Q: The target is a bacterial hemerythrin family protein: MSDIFKWNDEYLIGIDEIDEQHKRLFSIAATFEQAKTDSQSIKALMEVFRYTREHFTLEEEFMKKVNYPGYYEHEQEHETFIDELNDLVADFDNSLEERDKLIALLAHWVVDHICNSDHLISSFVDTKT

The starting binder is a nanobody: QVQLVESGGGLVQAGGSLRLSCAASGRTFKNYILGWFRQAPGKERDIVAAISHTGILKYYADSVKGRFTISRDNAKNTVYLQMNSLKPEDTAVYYCNANGLLRRGSSRKGSWGQGTQVTVSS

A model of the two together, with the target as the first chain:
């Protein structure tokens, strides 16, 4: 089991609902990485899409609720990730090569997006209190 | 933009059969992994079955293995869920979904369709 999708409390942004979904995304990504059969892989991949879609919906609704000024740019990052994920899955055959591409995309997106873009939401909210 | 429309639900007695259909518009359907999900009242939406774009890779939840069969006809842009030996616990709204369809400029809360109701009476 690699450490690539191990949760770290440094990833907390301080918004409970969003943090719980971030933890769940790490868990689902780890499940995909650890899948040993075709059936396990296809299930985990569908769960990645499901949870990503649900998470982006929650996060975007939260950004609107708090009038976050970076809403448009943040929404575009979400759209870019969904496009990249769809492009990789279009030819997915559960080969090591295709699995490695998906794992790399998930690792890059989850860590960079949470650490950089999602943190800006919580920083904005903190300045309003 | 691709839209997915579920159909084929209804009321059926336990032990009966139904065939659900998930029809897609647009040209991107054949490259997608499709899943059937279901949501019973008060429950989360759970994956029931999934099928890869080629039809070779398949998943079934333990609760439906041996009773449900997922298949796809890429020429018709349609995925099917054949449900046999239905039980009251299969009662739910059934949804199909594809790997992360993005709808630029639209509301994101509509990523799920209306679903199709399946009701299994005892």
């Amino acid at each position: 089991m690699s450490d690539i999708f191990k949760w770290n409390d440094e990833y907390l942004i301080g918004i409970d609902e969003i943090d719980e979904q971030h933890k769940r995304l790490f868990s689902i990504a780890a499940t995909f990485e650890q899948a040993k059969t075709d059936s396990q892989s296809i299930k985990a991949l569908m769960e990645v899409f499901r949870y990503t879609r649900e998470h982006f919906t929650l996060e975007e609704e939260f950004m609107k609720k708090v009038n976050y000024p970076g809403y448009y740019e943040h929404e575009q990052e979400h759209e870019t990730f969904i496009d990249e994920l769809n492009d990789l899955v279009a030819d997915f055959d559960n080969s090591l090569e295709e699995r490695d591409k998906l794992i790399a995309l998930l690792a890059h997106w989850v860590v960079d997006h949470i650490c950089n873009s999602d943190h800006l939401i919580s920083s904005f909210v903190d300045t309003k209190t | 933009q691709v839209q997915l429309v579920e159909s084929g639900g209804g009321l059926v007695q336990a032990g009966g059969s139904l065939r659900l259909s998930c029809a897609a518009s647009g040209r991107t359907f054949k490259n997608y992994i499709l899943g059937w999900f279901r949501q019973a009242p008060g429950k989360e939406r759970d994956i029931v079955a999934a099928i890869s774009h080629t039809g070779i890779l398949k998943y079934y939840a333990d609760s439906v293995k041996g009773r449900f069969t997922i298949s796809r006809d890429n020429a018709k842009n349609t995925v099917y869920l054949q449900m046999n030996s239905l039980k009251p616990e299969d009662t739910a709204v059934y949804y199909c979904n594809a790997n992360g369809l993005l709808r630029r400029g639209s509301s994101r809360k509509g990523s799920w369709g209306q679903g199709t109701q399946v009701t299994v009476s005892s």

How does it sit?

A: Numbering runs sequentially along each chain, not by an antibody scheme. Ile33 in CDR1 rests on a hydrophobic helical patch of the target: Ile42, Leu45, Met46 and Val89. CDR2 meets target Asp38, Lys43 and Asp91, while CDR3 reaches target Phe49, Arg53, Glu79 and Ile82. The framework also contributes, around target Met46 and Arg50. All structures and outcomes here are computed predictions, untested by experiment.

Q: The first step is Ile56→Leu in CDR2, where isoleucine has no steady target contact. Gain, loss or wash?

A: A predicted wash, so it is dropped. Leucine finds no lasting partner either, which may explain the indifference, although binder Arg45 loses its backbone hydrogen bond to target Arg50.

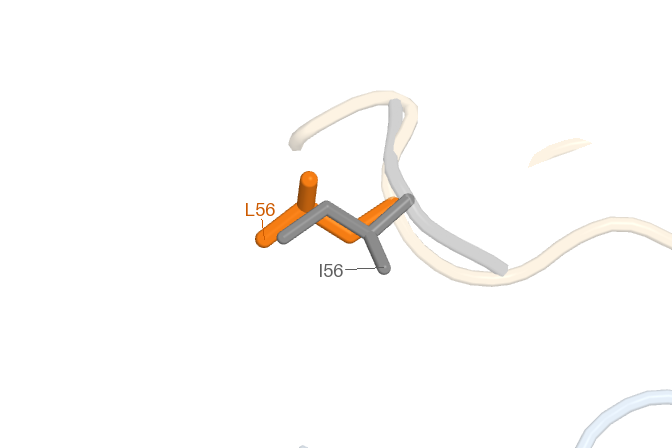
Ile56→Leu, with the old side chain gray and the new orange; target residues, blue in close-ups, are too distant to appear here. Dashes in these pictures mark polar contacts in a single prediction; the text goes by what most predictions agree on, which may be fewer bonds.

Q: Ile33→Asp/Leu57→Ile changes the residue on the hydrophobic patch and a CDR2 residue against target Asp38. Does it improve complementarity?

A: No, predicted binding worsens, and the binder cannot be placed reliably. Burying a charge among nonpolar side chains is a plausible cause, but neither mutation is isolated.

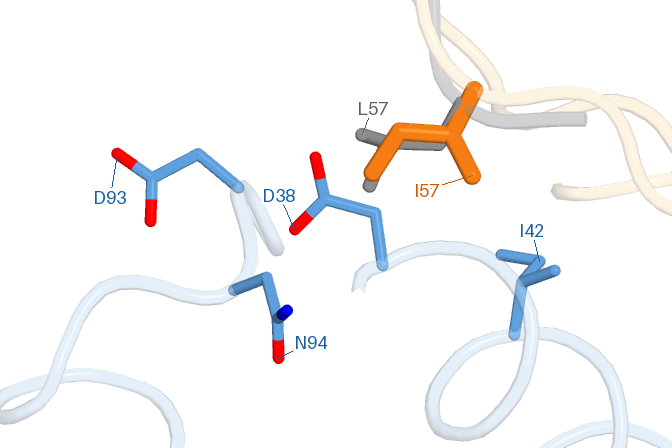
Leu57→Ile, overlaid on the earlier pose, with target Asp38, Ile42, Asp93 and Asn94.

Q: His53 in CDR2 lies against target Asp91. Is His53→Met worse at binding than the best design so far?

A: Yes, it is predicted to be worse, with no dependable pose. A flexible methionine may be a poor substitute for the compact ring beside this target loop.

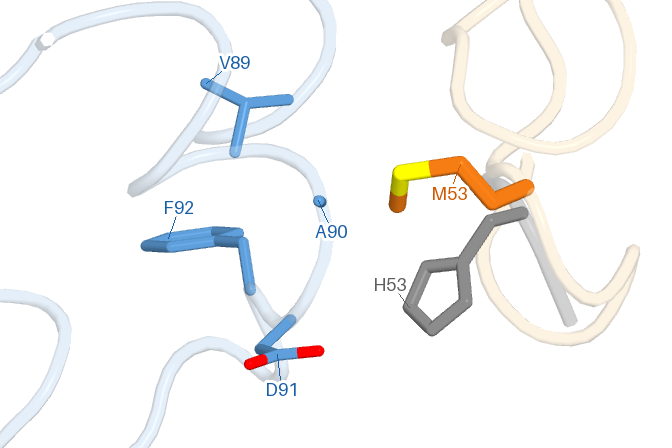
His53→Met with target Val89, Ala90, Asp91 and Phe92.

Q: Lys58 in CDR2 only grazes target Ser39. Would Lys58→Met outcompete the best design so far?

A: Plausibly not; they look evenly matched in the predictions, and lysine stays. Methionine hydrogen-bonds to target Ser39 through its backbone, an interaction that needs no particular side chain.

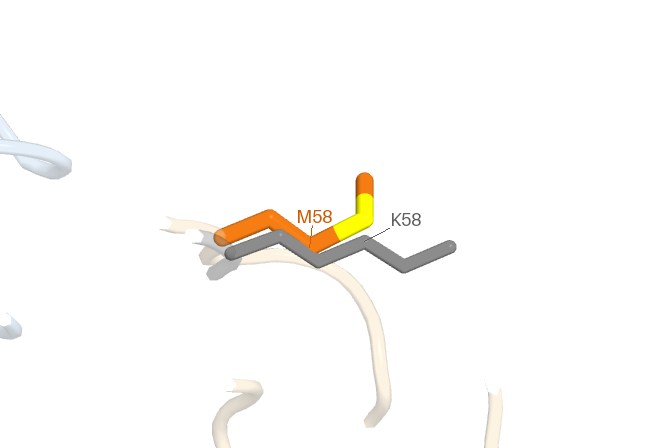
Lys58→Met, with no target residue near enough to draw.

Q: Good or bad for binding: His53→Ile, again replacing the ring against target Asp91?

A: Bad, by prediction, and no clear pose emerges. Isoleucine is branched and lacks histidine's polar atoms, and either feature might suit this arrangement poorly.

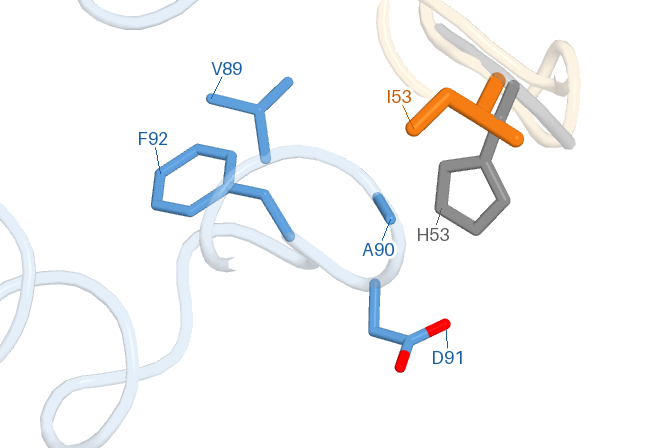
His53→Ile with target Val89, Ala90, Asp91 and Phe92.

Q: Thr54→Asn/Ile56→Leu alters two CDR2 residues without steady target contacts. Would it be a gain or a loss?

A: A predicted gain, and both mutations carry forward. Neither new residue holds the target, but binder Ile33 trades target Val89 for Phe92, and binder Arg104 gains a salt bridge to target Asp83. Since Leu56 alone is neutral, Asn54 probably matters, by itself or with Leu56. The contacts leave the mechanism unclear.

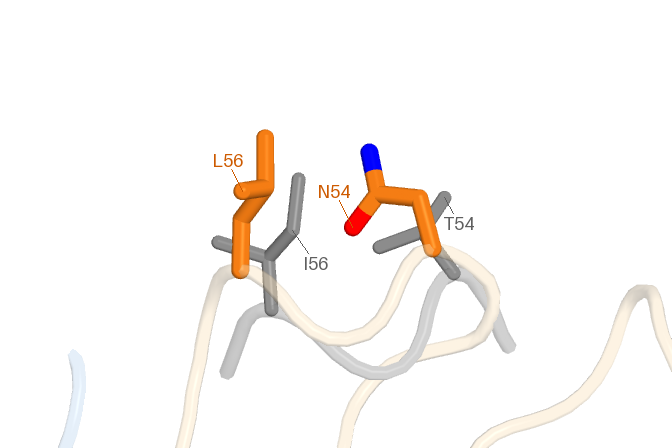
Thr54→Asn/Ile56→Leu, with no target residue within drawing range.

Q: Ser52 in CDR2 just brushes target Ile42. A quick check on Ser52→Val: gain, loss or wash?

A: A large predicted loss, leaving no trustworthy pose. A lightly contacting residue can still matter: serine's small size or its hydroxyl may be needed for the loop to sit properly.

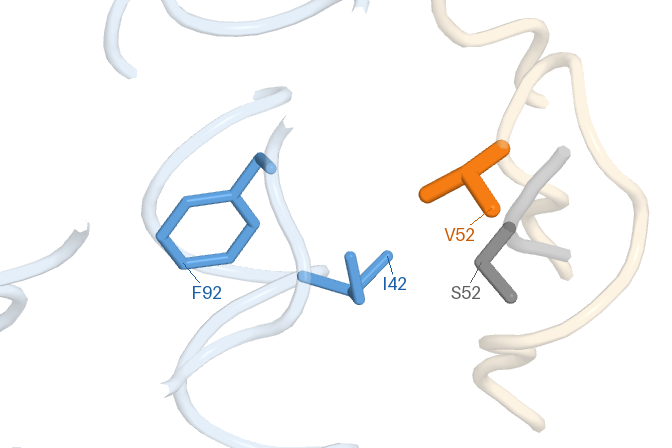
Ser52→Val with target Ile42 and Phe92.

Q: Binder Leu57 now lies against target Asp38, Ile42 and Asp93. Does Leu57→Asn improve the fit?

A: No, modelled binding is far worse, and the binder's placement becomes uncertain. Asparagine is similar in size but polar, so leucine's nonpolar cover over target Ile42 is probably important.

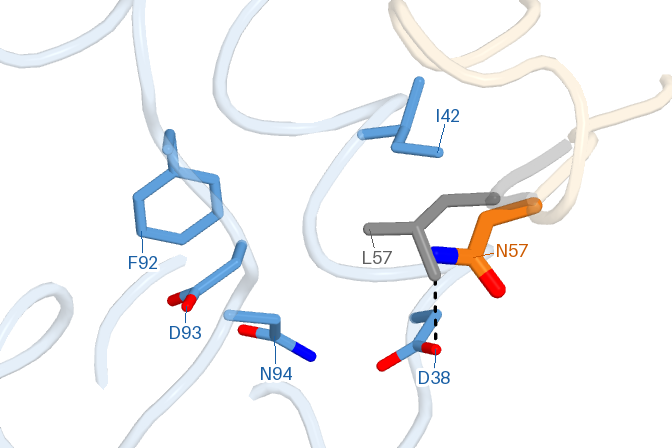
Leu57→Asn with target Asp38, Ile42, Phe92, Asp93 and Asn94.

Q: Asn99 in CDR3 leans on target Phe49. Is Asn99→Asp worse than the best design so far?

A: Yes, it is expected to bind worse. Aspartate keeps that contact, but amid other rearrangements binder Arg104 loses its salt bridge to target Glu79. A negative charge may be less comfortable beside the aromatic ring than a neutral amide.

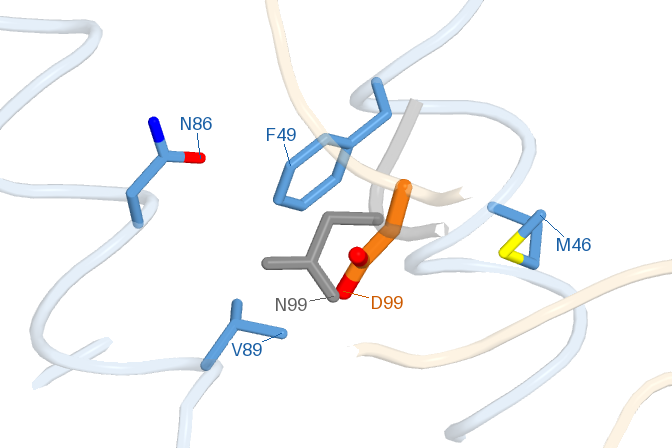
Asn99→Asp with target Met46, Phe49, Asn86 and Val89.

Q: Asn99→Tyr/Leu101→Asn replaces that same residue and a CDR3 leucine that skims target Arg53 and Asn86. Would it outcompete the best design so far?

A: No, it is predicted to lose by a wide margin, without a reliable pose. Added bulk at 99, lost hydrophobicity at 101, or both could be responsible.

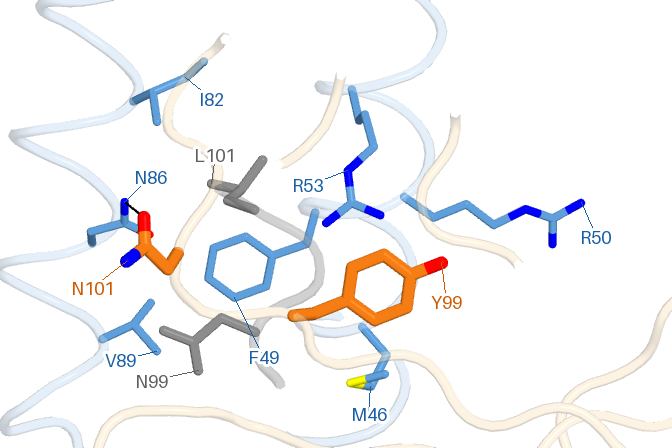
Asn99→Tyr/Leu101→Asn with target residues including Phe49, Arg53, Ile82 and Asn86.

Q: Binder Leu57 covers target Asp38, Ile42 and Asp93, while Gly100 in CDR3 hardly reaches target Phe49. Good or bad: Leu57→Phe/Gly100→Thr?

A: Bad for predicted binding. Phe57 keeps leucine's partners and adds target Asn94, and Thr100 meets target Asn86, forming a backbone hydrogen bond. These added contacts do not explain the loss. Crowding by the ring or losing glycine's flexibility might, but this step cannot separate them.

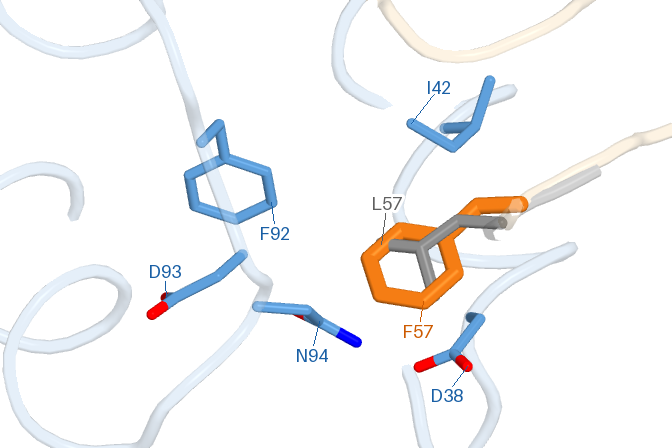
Leu57→Phe with target Asp38, Ile42, Phe92, Asp93 and Asn94.

Q: Binder His53 now touches target Asp91 and hydrogen-bonds to the backbone of target Phe92. Would His53→Phe be a gain or a loss?

A: A large computed loss, with no settled pose. Phenylalanine's larger ring cannot make that hydrogen bond, so aromatic character alone seems insufficient.

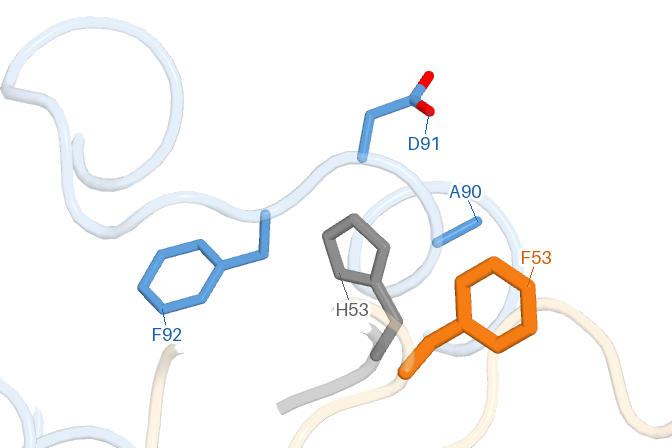
His53→Phe with target Ala90, Asp91 and Phe92.

Q: What about Ser52→Trp, at the serine lightly touching target Ile42: gain, loss or wash?

A: A large predicted loss, and the complex is poorly defined. With both valine and tryptophan faring badly, this position probably has little room for hydrophobic bulk.

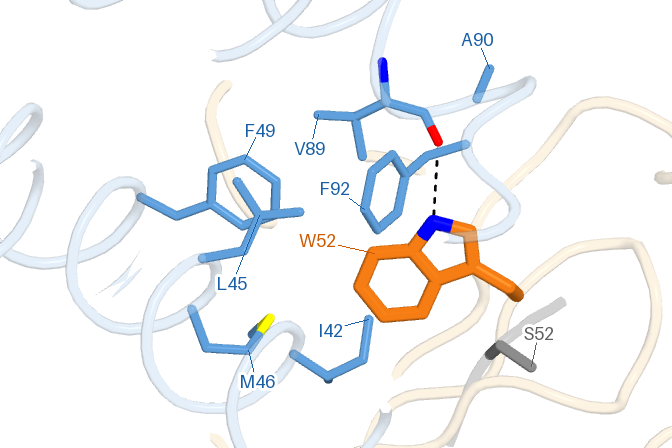
Ser52→Trp with target residues including Ile42, Leu45, Met46 and Phe92.

Q: Does Asn99→Tyr alone, replacing the amide against target Phe49, improve complementarity?

A: No, predicted binding worsens. Tyrosine spreads across target Met46, Phe49 and Arg50, but the binder shifts, losing framework contacts with target Lys43 and Arg50. The ring may push it out of place. The loss is smaller than with Leu101→Asn included, suggesting that mutation does harm of its own in the pair.

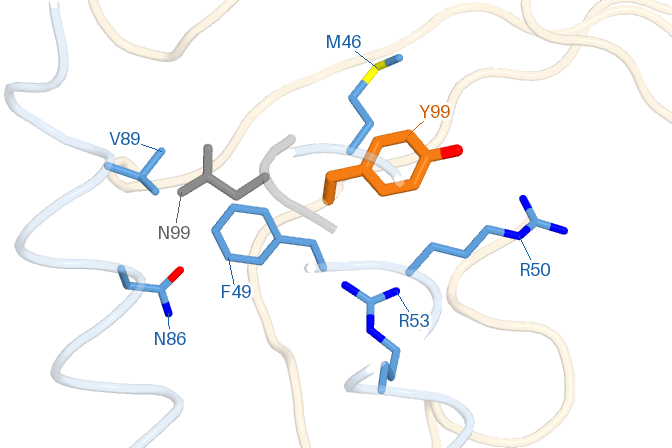
Asn99→Tyr with target residues including Met46, Phe49, Arg50 and Arg53.

Q: Ser111 in CDR3 hydrogen-bonds to target Arg53. Is Ser111→Lys worse than the best design so far?

A: Yes, modelled binding is worse. Lysine touches the arginine but loses the hydrogen bond, and the two positive charges probably repel.

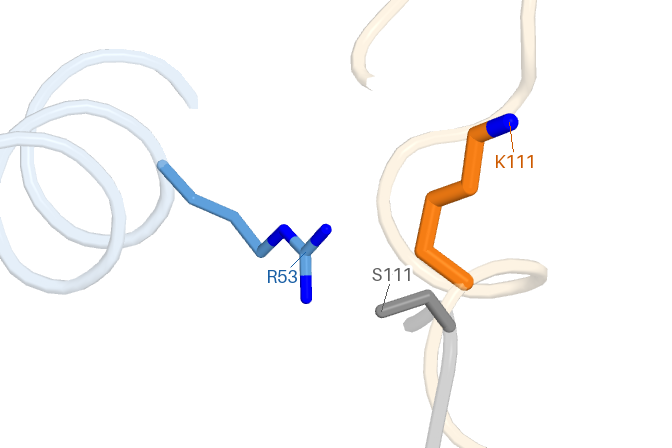
Ser111→Lys with target Arg53.

Q: Leu102 in CDR3 makes only glancing contact with target Arg53, Ile82 and Asn86. Would Leu102→Glu outcompete the best design so far?

A: Yes, the prediction suggests it would, and it is kept. Glutamate merely grazes target Ile82, but the binder repositions. Its Ile33 reaches target Phe49, its Ala50 meets target Met46 and its His53 meets target Ala90, while some framework contacts go. Glutamate may suit a loosely contacting position near the target's arginine, but it forms no salt bridge, so the benefit looks indirect.

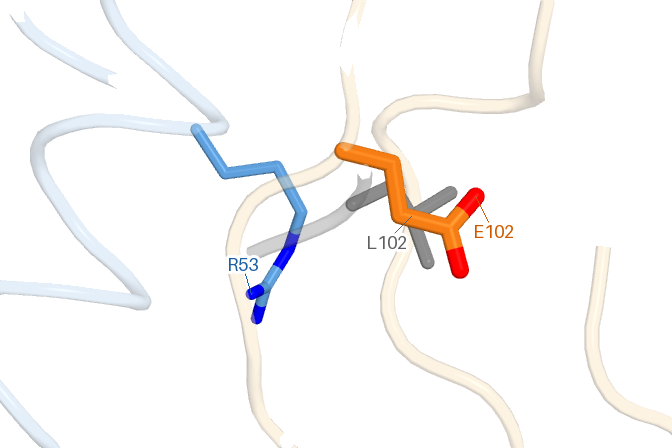
Leu102→Glu with target Arg53.

Q: Gly110 in CDR3 scarcely meets target Arg53. Good or bad for binding: Gly110→Asp?

A: Good, as predicted binding improves, and it carries forward. Aspartate forms salt bridges with target Arg50 and Arg53. That charge pairing probably outweighs the lost contact between binder His53 and target Ala90.

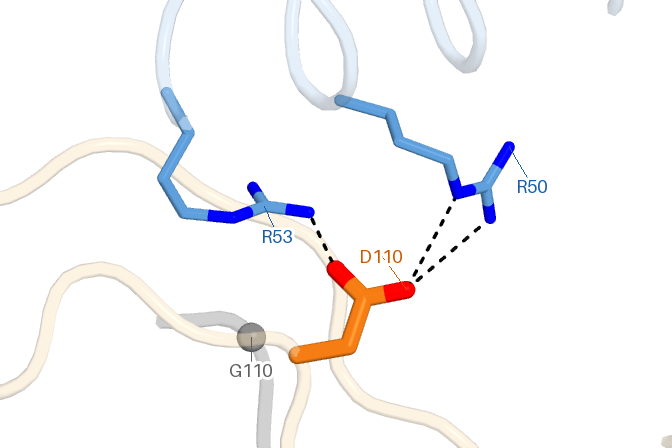
Gly110→Asp with target Arg50 and Arg53.

Q: Binder His53 now rests on target Phe49 and Val89. Would His53→Pro be a gain or a loss?

A: A predicted gain, and it is kept. Proline stays against target Val89. Binder Asn54 gains a hydrogen bond to the backbone of target Ala90, binder Lys58 bonds through its backbone to target Ser39, and binder Leu101 reaches target Leu85. Compact, rigid proline may hold CDR2 in a useful shape. Methionine, isoleucine and phenylalanine were judged before the binder repositioned, so the surroundings may matter too.

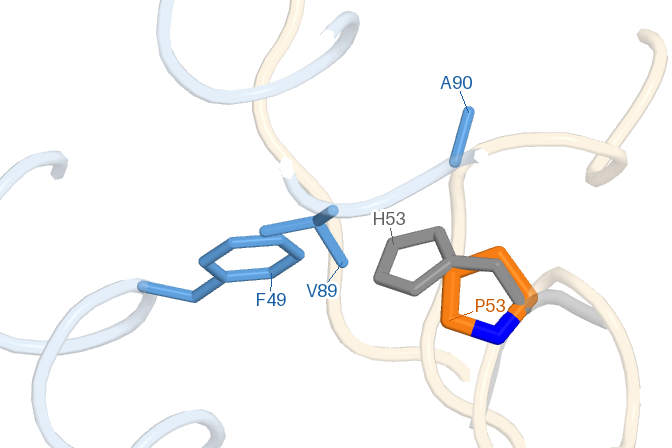
His53→Pro with target Phe49, Val89 and Ala90.

Q: Which design comes out best overall?

A: The one carrying His53→Pro/Thr54→Asn/Ile56→Leu/Leu102→Glu/Gly110→Asp. It is predicted to bind far better than the start, with a confidently modelled interface.

Its sequence is: QVQLVESGGGLVQAGGSLRLSCAASGRTFKNYILGWFRQAPGKERDIVAAISPNGLLKYYADSVKGRFTISRDNAKNTVYLQMNSLKPEDTAVYYCNANGLERRGSSRKDSWGQGTQVTVSS

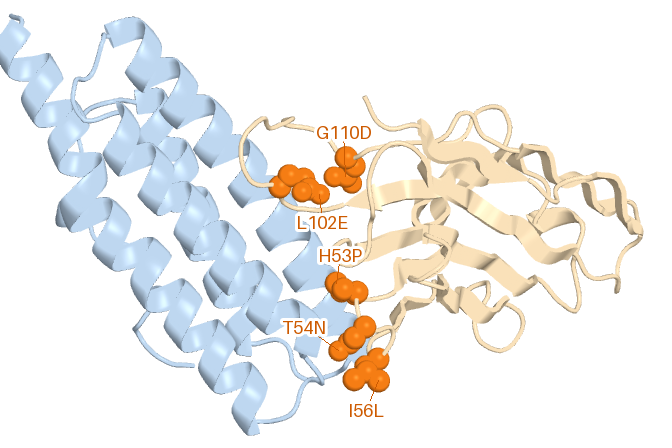
The final complex, with the target pale blue, the binder pale orange and the side chains that differ from the start as orange spheres.

Q: What does this target want from a binder?

A: The predictions favor a hydrophobic center with matched charges around it. Binder Ile33 covers target Ile42, Leu45, Met46 and Phe49. Binder Leu57 spans target Ile42 and the Phe92 loop, and binder Leu101 lies against target Phe49, Ile82 and Leu85. An acid at binder position 110 pairs with target Arg50 and Arg53, while binder Arg103 and Arg104 engage the acidic patch of target Glu79 and Asp83.

They also favor keeping the binder's small Ser52 and neutral Asn99, along with Pro53 in this pose, Glu102, and Asn54 to hydrogen-bond with the target backbone. They disfavor hydrophobic bulk at 52, a polar replacement at 57, an acid or large ring at 99, and a positive charge at 111. Charge at 33 is suspect, though never tried alone. Extra contacts by themselves do not guarantee better predicted binding.